Q: The target is a Peptidase A2 domain-containing protein from unclassified Elusimicrobiota.

Target sequence: MHFVRFRYQRRKSLILGIVLRPIVSIKVYSKNSVIIVDDVLADTGADITVLPRNLGELLVDDITKGKYVEIKGVVPSANLISYIHHFKIKLGEKIFPVPVAVADSDNVPPILGRCKALDLFNVKFNKGREVIFLGDNKEHNR

Starting minibinder: MRFRVAYRGPEVTVFVNVIRIRRPDGDGEFLRLQFFLRYRDADGQLVREYFPRIVPADPETVRRAFREALRRGRAIARAIRRARRR

Folding the sequences together gives this model.
């Protein structure tokens, strides 16, 4: 049973021109509002979910109150300074808490990583055309 | 960093932040256009929709990206107005 499905989206690649990417849409909840993030890369190579600083500043008053970390592999030339916060995220109909690295840079893409996010689902990257989140939160999560 | 207002209407405001990106292998530039829309939905919930685009820095392509963002904003504004007429 499909939980939710996203068609890959055409995006500019700085190296390859135009590529198809597994782009998903999520809602990120703050105390006072919701942010719909429509251009989130579902990235099995990312340990943790990442949001750019300017988006994080819409979610919390002080991003530096999060846990300081440095993340490798998100930017080509240096570690990415980030602050970990926990947000509720909605993907399809499921709402769940996710650790999110709010980057100390506006120049990063939003990324849905593995920890407490992709790893909650059976995820099928189907033929370079769609990404499918399979399963249910019920007794079949074994 | 602050988003700048690209369009302000009674139902929706469109914001943008523009970041210049140098190509790794060439002399051209790309722009990361970080758009977001701000509005209240039918239940009064404050909603922000974030959709970035990476485009070549040529004027026609950039104008097309801005038109897409404004089109999204106008569609949301129409939906809000329709909900109010009930």
């Amino acid at each position: 049973m499909h939980f939710v499905r996203f068609r890959y989206q055409r995006r500019k690649s700085l190296i390859l021109g135009i590529v198809l990417r597994p782009i998903v849409s999520i809602k990120v909840y703050s105390k006072n509002s919701v942010i719909i993030v429509d251009d989130v890369l579902a990235d099995t190579g990312a340990d943790i979910t990442v949001l750019p600083r300017n988006l994080g500043e819409l979610l919390v008053d002080d991003i530096t109150k999060g846990k300081y970390v440095e993340i490798k592999g998100v930017v080509p030339s240096a570690n990415l300074i980030s602050y970990i916060h926990h947000f509720k995220i909605k993907l399809g109909e499921k709402i769940f808490p996710v650790p999110v690295a709010v980057a100390d840079s506006d120049n990063v893409p939003p990324i849905l990583g593995r920890c407490k996010a992709l790893d909650l689902f059976n995820v099928k990257f189907n033929k370079g055309r769609e990404v499918i989140f399979l399963g249910d939160n019920k007794e079949h999560n074994r | 960093m602050r988003f700048r207002v690209a369009y302000r209407g009674p139902e929706v405001t469109v914001f943008v932040n523009v970041i210049r990106i140098r190509r790794p292998d060439g002399d051209g530039e790309f722009l990361r256009l970080q758009f977001f829309l701000r509005y209240r939905d039918a239940d009064g919930q404050l909603v922000r929709e974030y959709f970035p685009r990476i485009v070549p820095a040529d004027p026609e392509t950039v104008r097309r990206a801005f038109r897409e963002a404004l089109r999204r904003g106008r569609a949301i504004a129409r939906a809000i107005r329709r909900a109010r007429r009930r």

A: Every structure and binding outcome here is a computational prediction, and none comes from an experiment.

Q: What does the binder swap L46->P do in the first trial?

A: Computed binding goes down sharply. L46, in strand 4, lies against target S33 and shares a backbone hydrogen bond with target V34. The variant has no reliable pose, but proline lacks an amide hydrogen and probably disrupts this strand pairing.

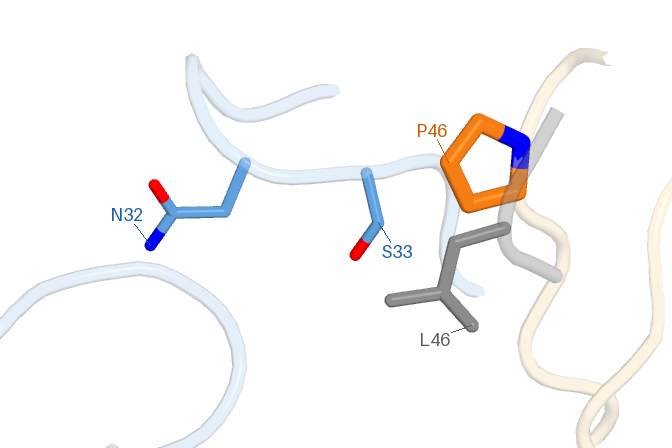
L46->P beside target N32 and S33, with the old side chain gray, the new one orange and target residues blue. Throughout, dashed lines are the polar contacts of just the one model drawn; the description keeps to bonds found in a majority of the models.

Q: And R32->K, in strand 3?

A: It sends computed binding down. Arginine hydrogen-bonds to target N107 and rests against it, whereas lysine only grazes target D106 through P109. The charge is unchanged, so arginine's reach and branched polar tip seem to matter.

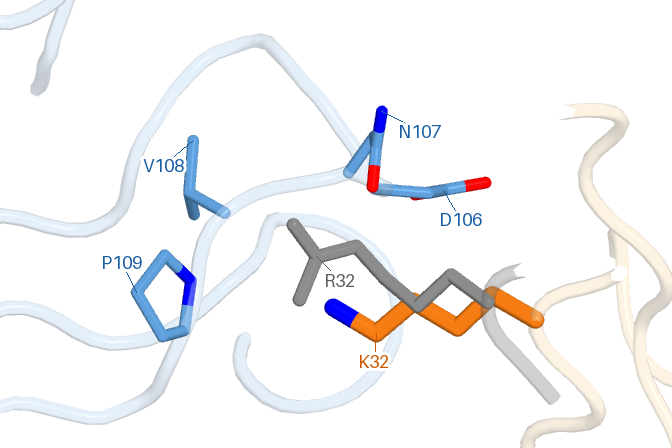
R32->K with target D106, N107, V108 and P109.

Q: How does E49->L fare?

A: Computed binding goes up greatly, and this design becomes the template, the running best on which trials build. The strand 4 glutamate touches target I36 but sits near target D38, another negative charge. Leucine packs against both, probably relieving repulsion. Binder Q45 also gains a hydrogen bond to the backbone of target N32.

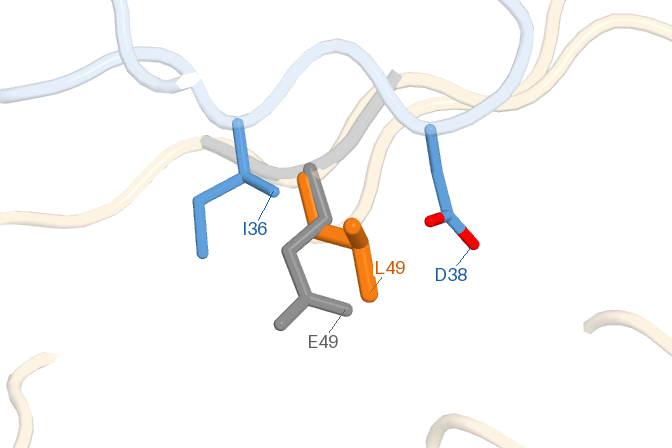
E49->L with target I36 and D38.

Q: What about Q34->K/F51->N?

A: Computed binding goes down steeply. In the template, Q34 hydrogen-bonds to target N54 and the backbone of target D106, while F51 only brushes target D38. Losing the glutamine's bonds is a plausible cause, but the variant cannot be placed confidently, and neither swap is tested alone.

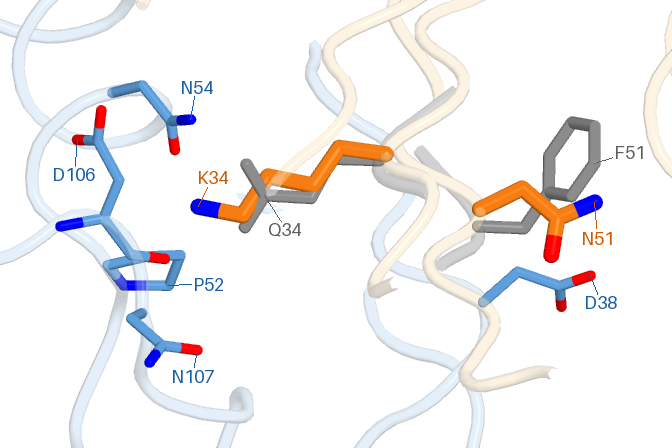
Q34->K/F51->N laid onto the template's pose, with target D38, P52, N54, D106 and N107.

Q: What comes of F3->L?

A: Up goes computed binding, and the swap joins the template. The loop phenylalanine leans on target N54, while leucine makes no lasting target contact. Binder F36 now reaches target N54 and L55, so the smaller residue may make room for it. Meanwhile, binder R48 loses its contacts with target S33 and I35.

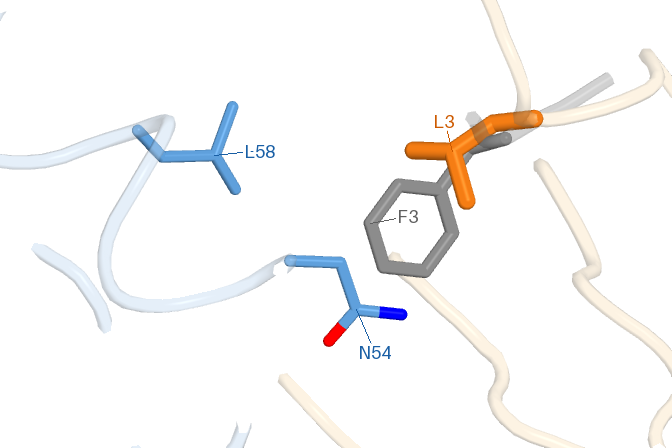
F3->L with target N54 and L58.

Q: And I21->L, in strand 2?

A: Computed binding stays about level, so I21 remains. Both isomers merely skim target N107, which may be why shifting the branch point matters little.

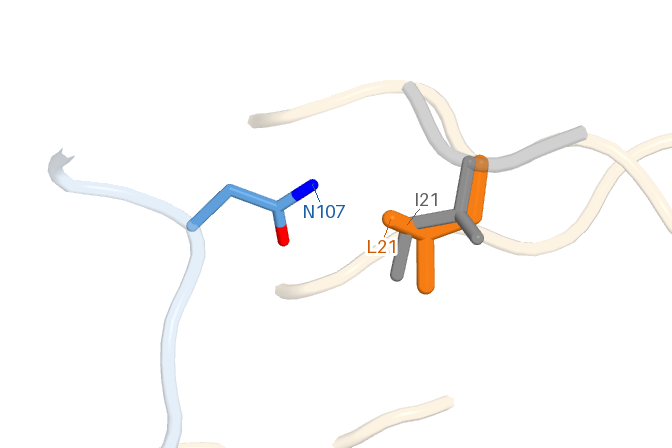
I21->L with target N107.

Q: What happens with F30->V/I54->W?

A: The pair drives computed binding far down, leaving no dependable pose. F30 normally rests on target L14, and I54 lightly touches target K12 and L14. Valine may withdraw hydrophobic cover, or tryptophan may crowd that target loop; their effects cannot be separated.

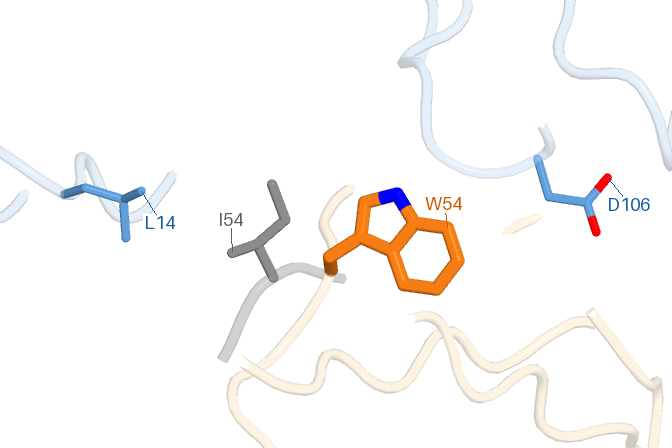
I54->W laid onto the template's pose, with target L14 and D106.

Q: How about R85->A?

A: Computed binding hardly moves, and the template keeps arginine. Neither residue makes steady contact with the target from this position near the helix's end.

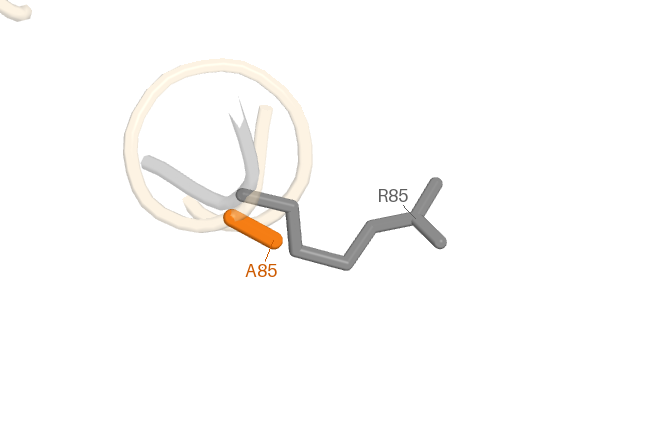
R85->A, with no target residue near enough to draw.

Q: What does I19->F/F36->L give?

A: Computed binding goes down. At position 19, phenylalanine meets target D106 and N107 as isoleucine does. In strand 3, however, F36 covers target N54, L55 and L58, while leucine scarcely reaches L58. Losing the ring's broad contact with that helix is the likelier cause, though it is not isolated.

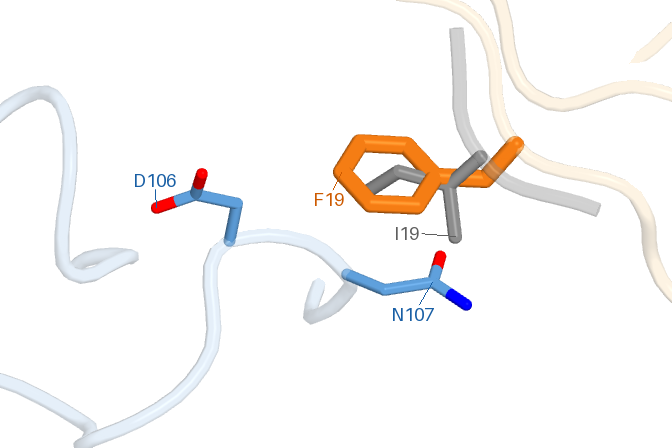
I19->F with target D106 and N107.

Q: And I19->L/L49->F?

A: There is little change in computed binding, and the template stands. L19 still sits against target D106 and N107, and F49 against target I36 and D38. Both sites seem to accept different hydrophobic shapes. A new backbone hydrogen bond from binder R20 to target N107 brings no evident net gain.

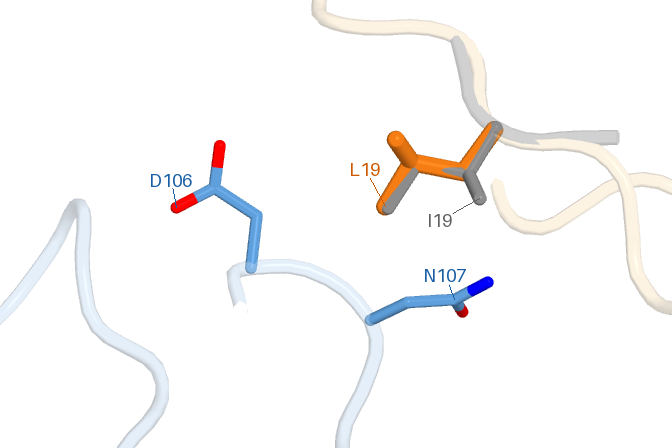
I19->L with target D106 and N107.

Q: What follows from Y50->L?

A: Computed binding goes down a long way. Y50 pairs its backbone with target I36 and D38 and nestles against target V37, L55 and P110. No trustworthy pose emerges for leucine, which probably cannot fill that hydrophobic patch as a flat ring does.

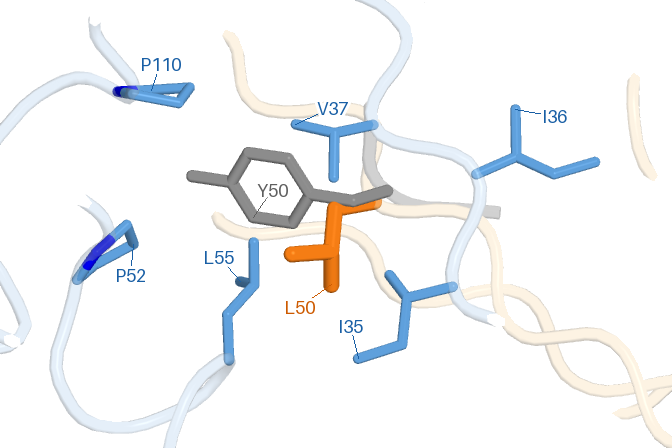
Y50->L laid onto the template's pose, with target I35, I36, V37, P52, L55 and P110.

Q: And Y50->F?

A: Computed binding holds roughly steady, and tyrosine stays. Phenylalanine preserves the backbone bonds and the packing with target L55 and P110, though not V37. Together with the leucine trial, this suggests that the ring matters and the hydroxyl is dispensable.

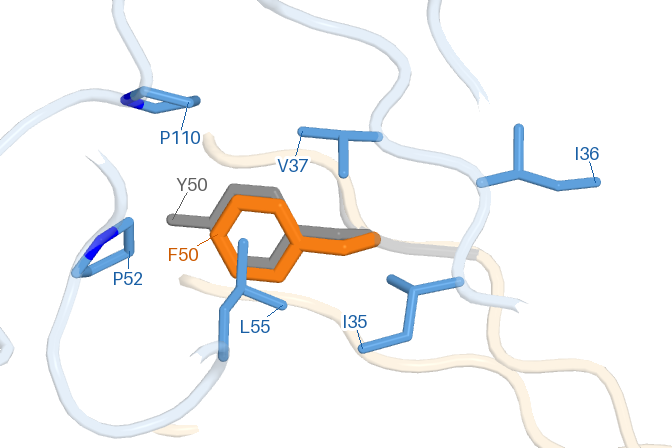
Y50->F with target I35, I36, V37, P52, L55 and P110.

Q: How does R48->N/P52->E turn out?

A: Computed binding goes up, and both strand 4 swaps enter the template. N48 retains arginine's backbone bonds to target V34 and I36 and its contact with target L58. E52 touches target D39 as proline does, but adds a backbone hydrogen bond to it. That bond may outweigh bringing two negative charges together, although neither swap can be credited alone.

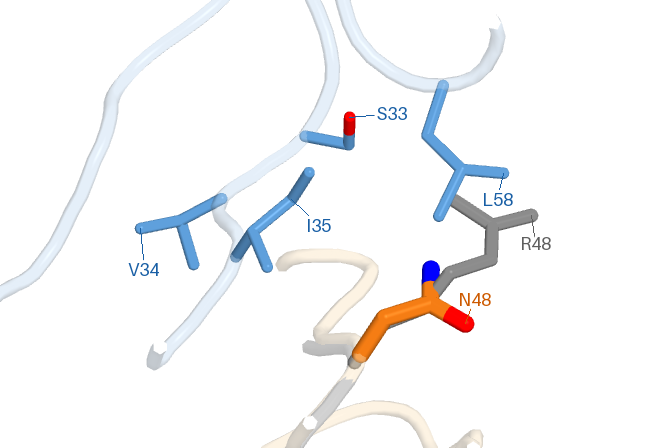
R48->N with target S33, V34, I35 and L58.

Q: What about Q45->I?

A: It leaves computed binding much the same and is not kept. Glutamine hydrogen-bonds to the backbone of target N32 and touches target S33 and V34. Isoleucine retains only the S33 contact, so that bond appears to contribute little.

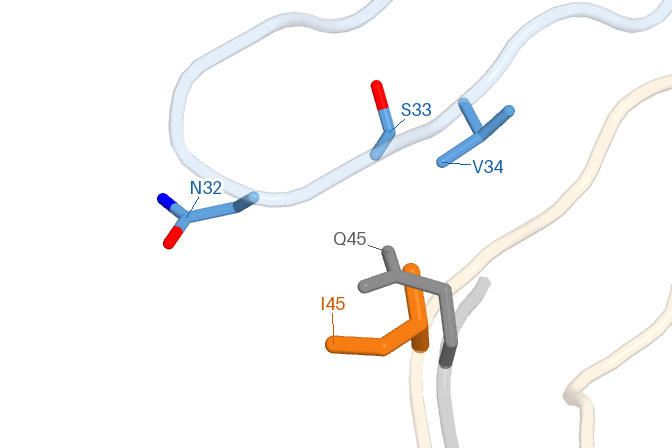
Q45->I with target N32, S33 and V34.

Q: And G9->T/N48->V?

A: Computed binding is essentially unchanged, so neither carries forward. Loop position 9 has no stable target contact either way. V48 keeps the backbone pairing and the contact with target L58, and adds one with target I35. The backbone seems to do most of the work here.

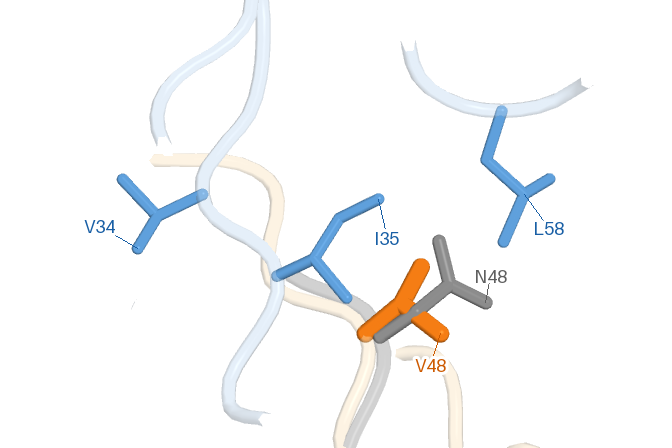
N48->V with target V34, I35 and L58.

Q: What does R32->W do?

A: With tryptophan, computed binding goes down. Its rings spread over target N107, V108 and P109, but arginine's hydrogen bond to N107 disappears. Lysine loses that bond too, suggesting that neither charge nor extra packing replaces it.

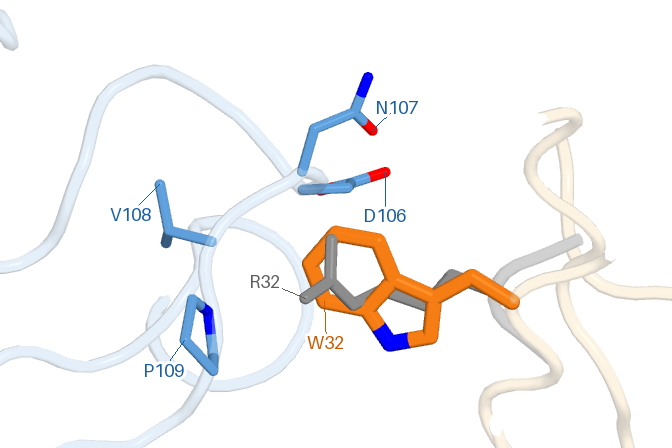
R32->W with target D106, N107, V108 and P109.

Q: Which design is best overall?

A: The template carrying F3->L/R48->N/E49->L/P52->E. Its computed binding is far above that of the start, and its interface is predicted with confidence.

Final sequence: MRLRVAYRGPEVTVFVNVIRIRRPDGDGEFLRLQFFLRYRDADGQLVNLYFERIVPADPETVRRAFREALRRGRAIARAIRRARRR

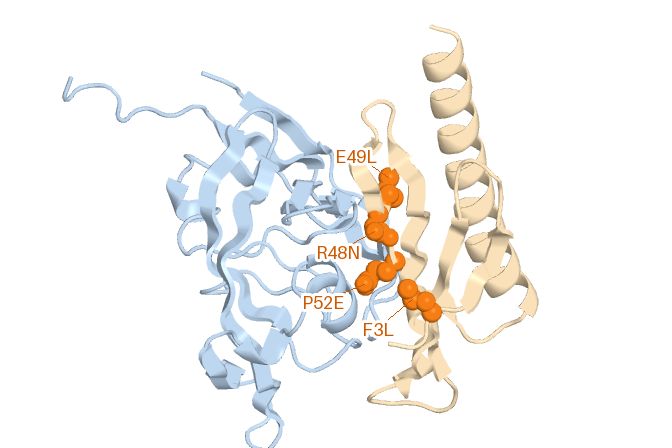
The whole final complex, with the target pale blue, the binder pale orange and side chains that differ from the start as orange spheres.

Q: What does this target want from a binder?

A: The predictions favor a strand whose backbone, at binder positions 46, 48 and 50, pairs with target V34, I36 and D38, with position 52 adding a bond to target D39. Along it, they prefer a hydrophobic residue at 49 and an aromatic ring at 50, while 45 and 48 tolerate variety. In the final model, binder R53 and R72 form salt bridges with target D39 and D38, respectively.

On strand 3, they favor arginine at 32 for its bond to target N107. Polar Q34 and the rings of F30 and F36 also look worth keeping, though that evidence comes from paired swaps. At binder position 3, leucine is preferred to phenylalanine.

They argue against proline at 46, an acid at 49 beside target D38, leucine at 50, and trading the hydrogen bond at 32 for bulk.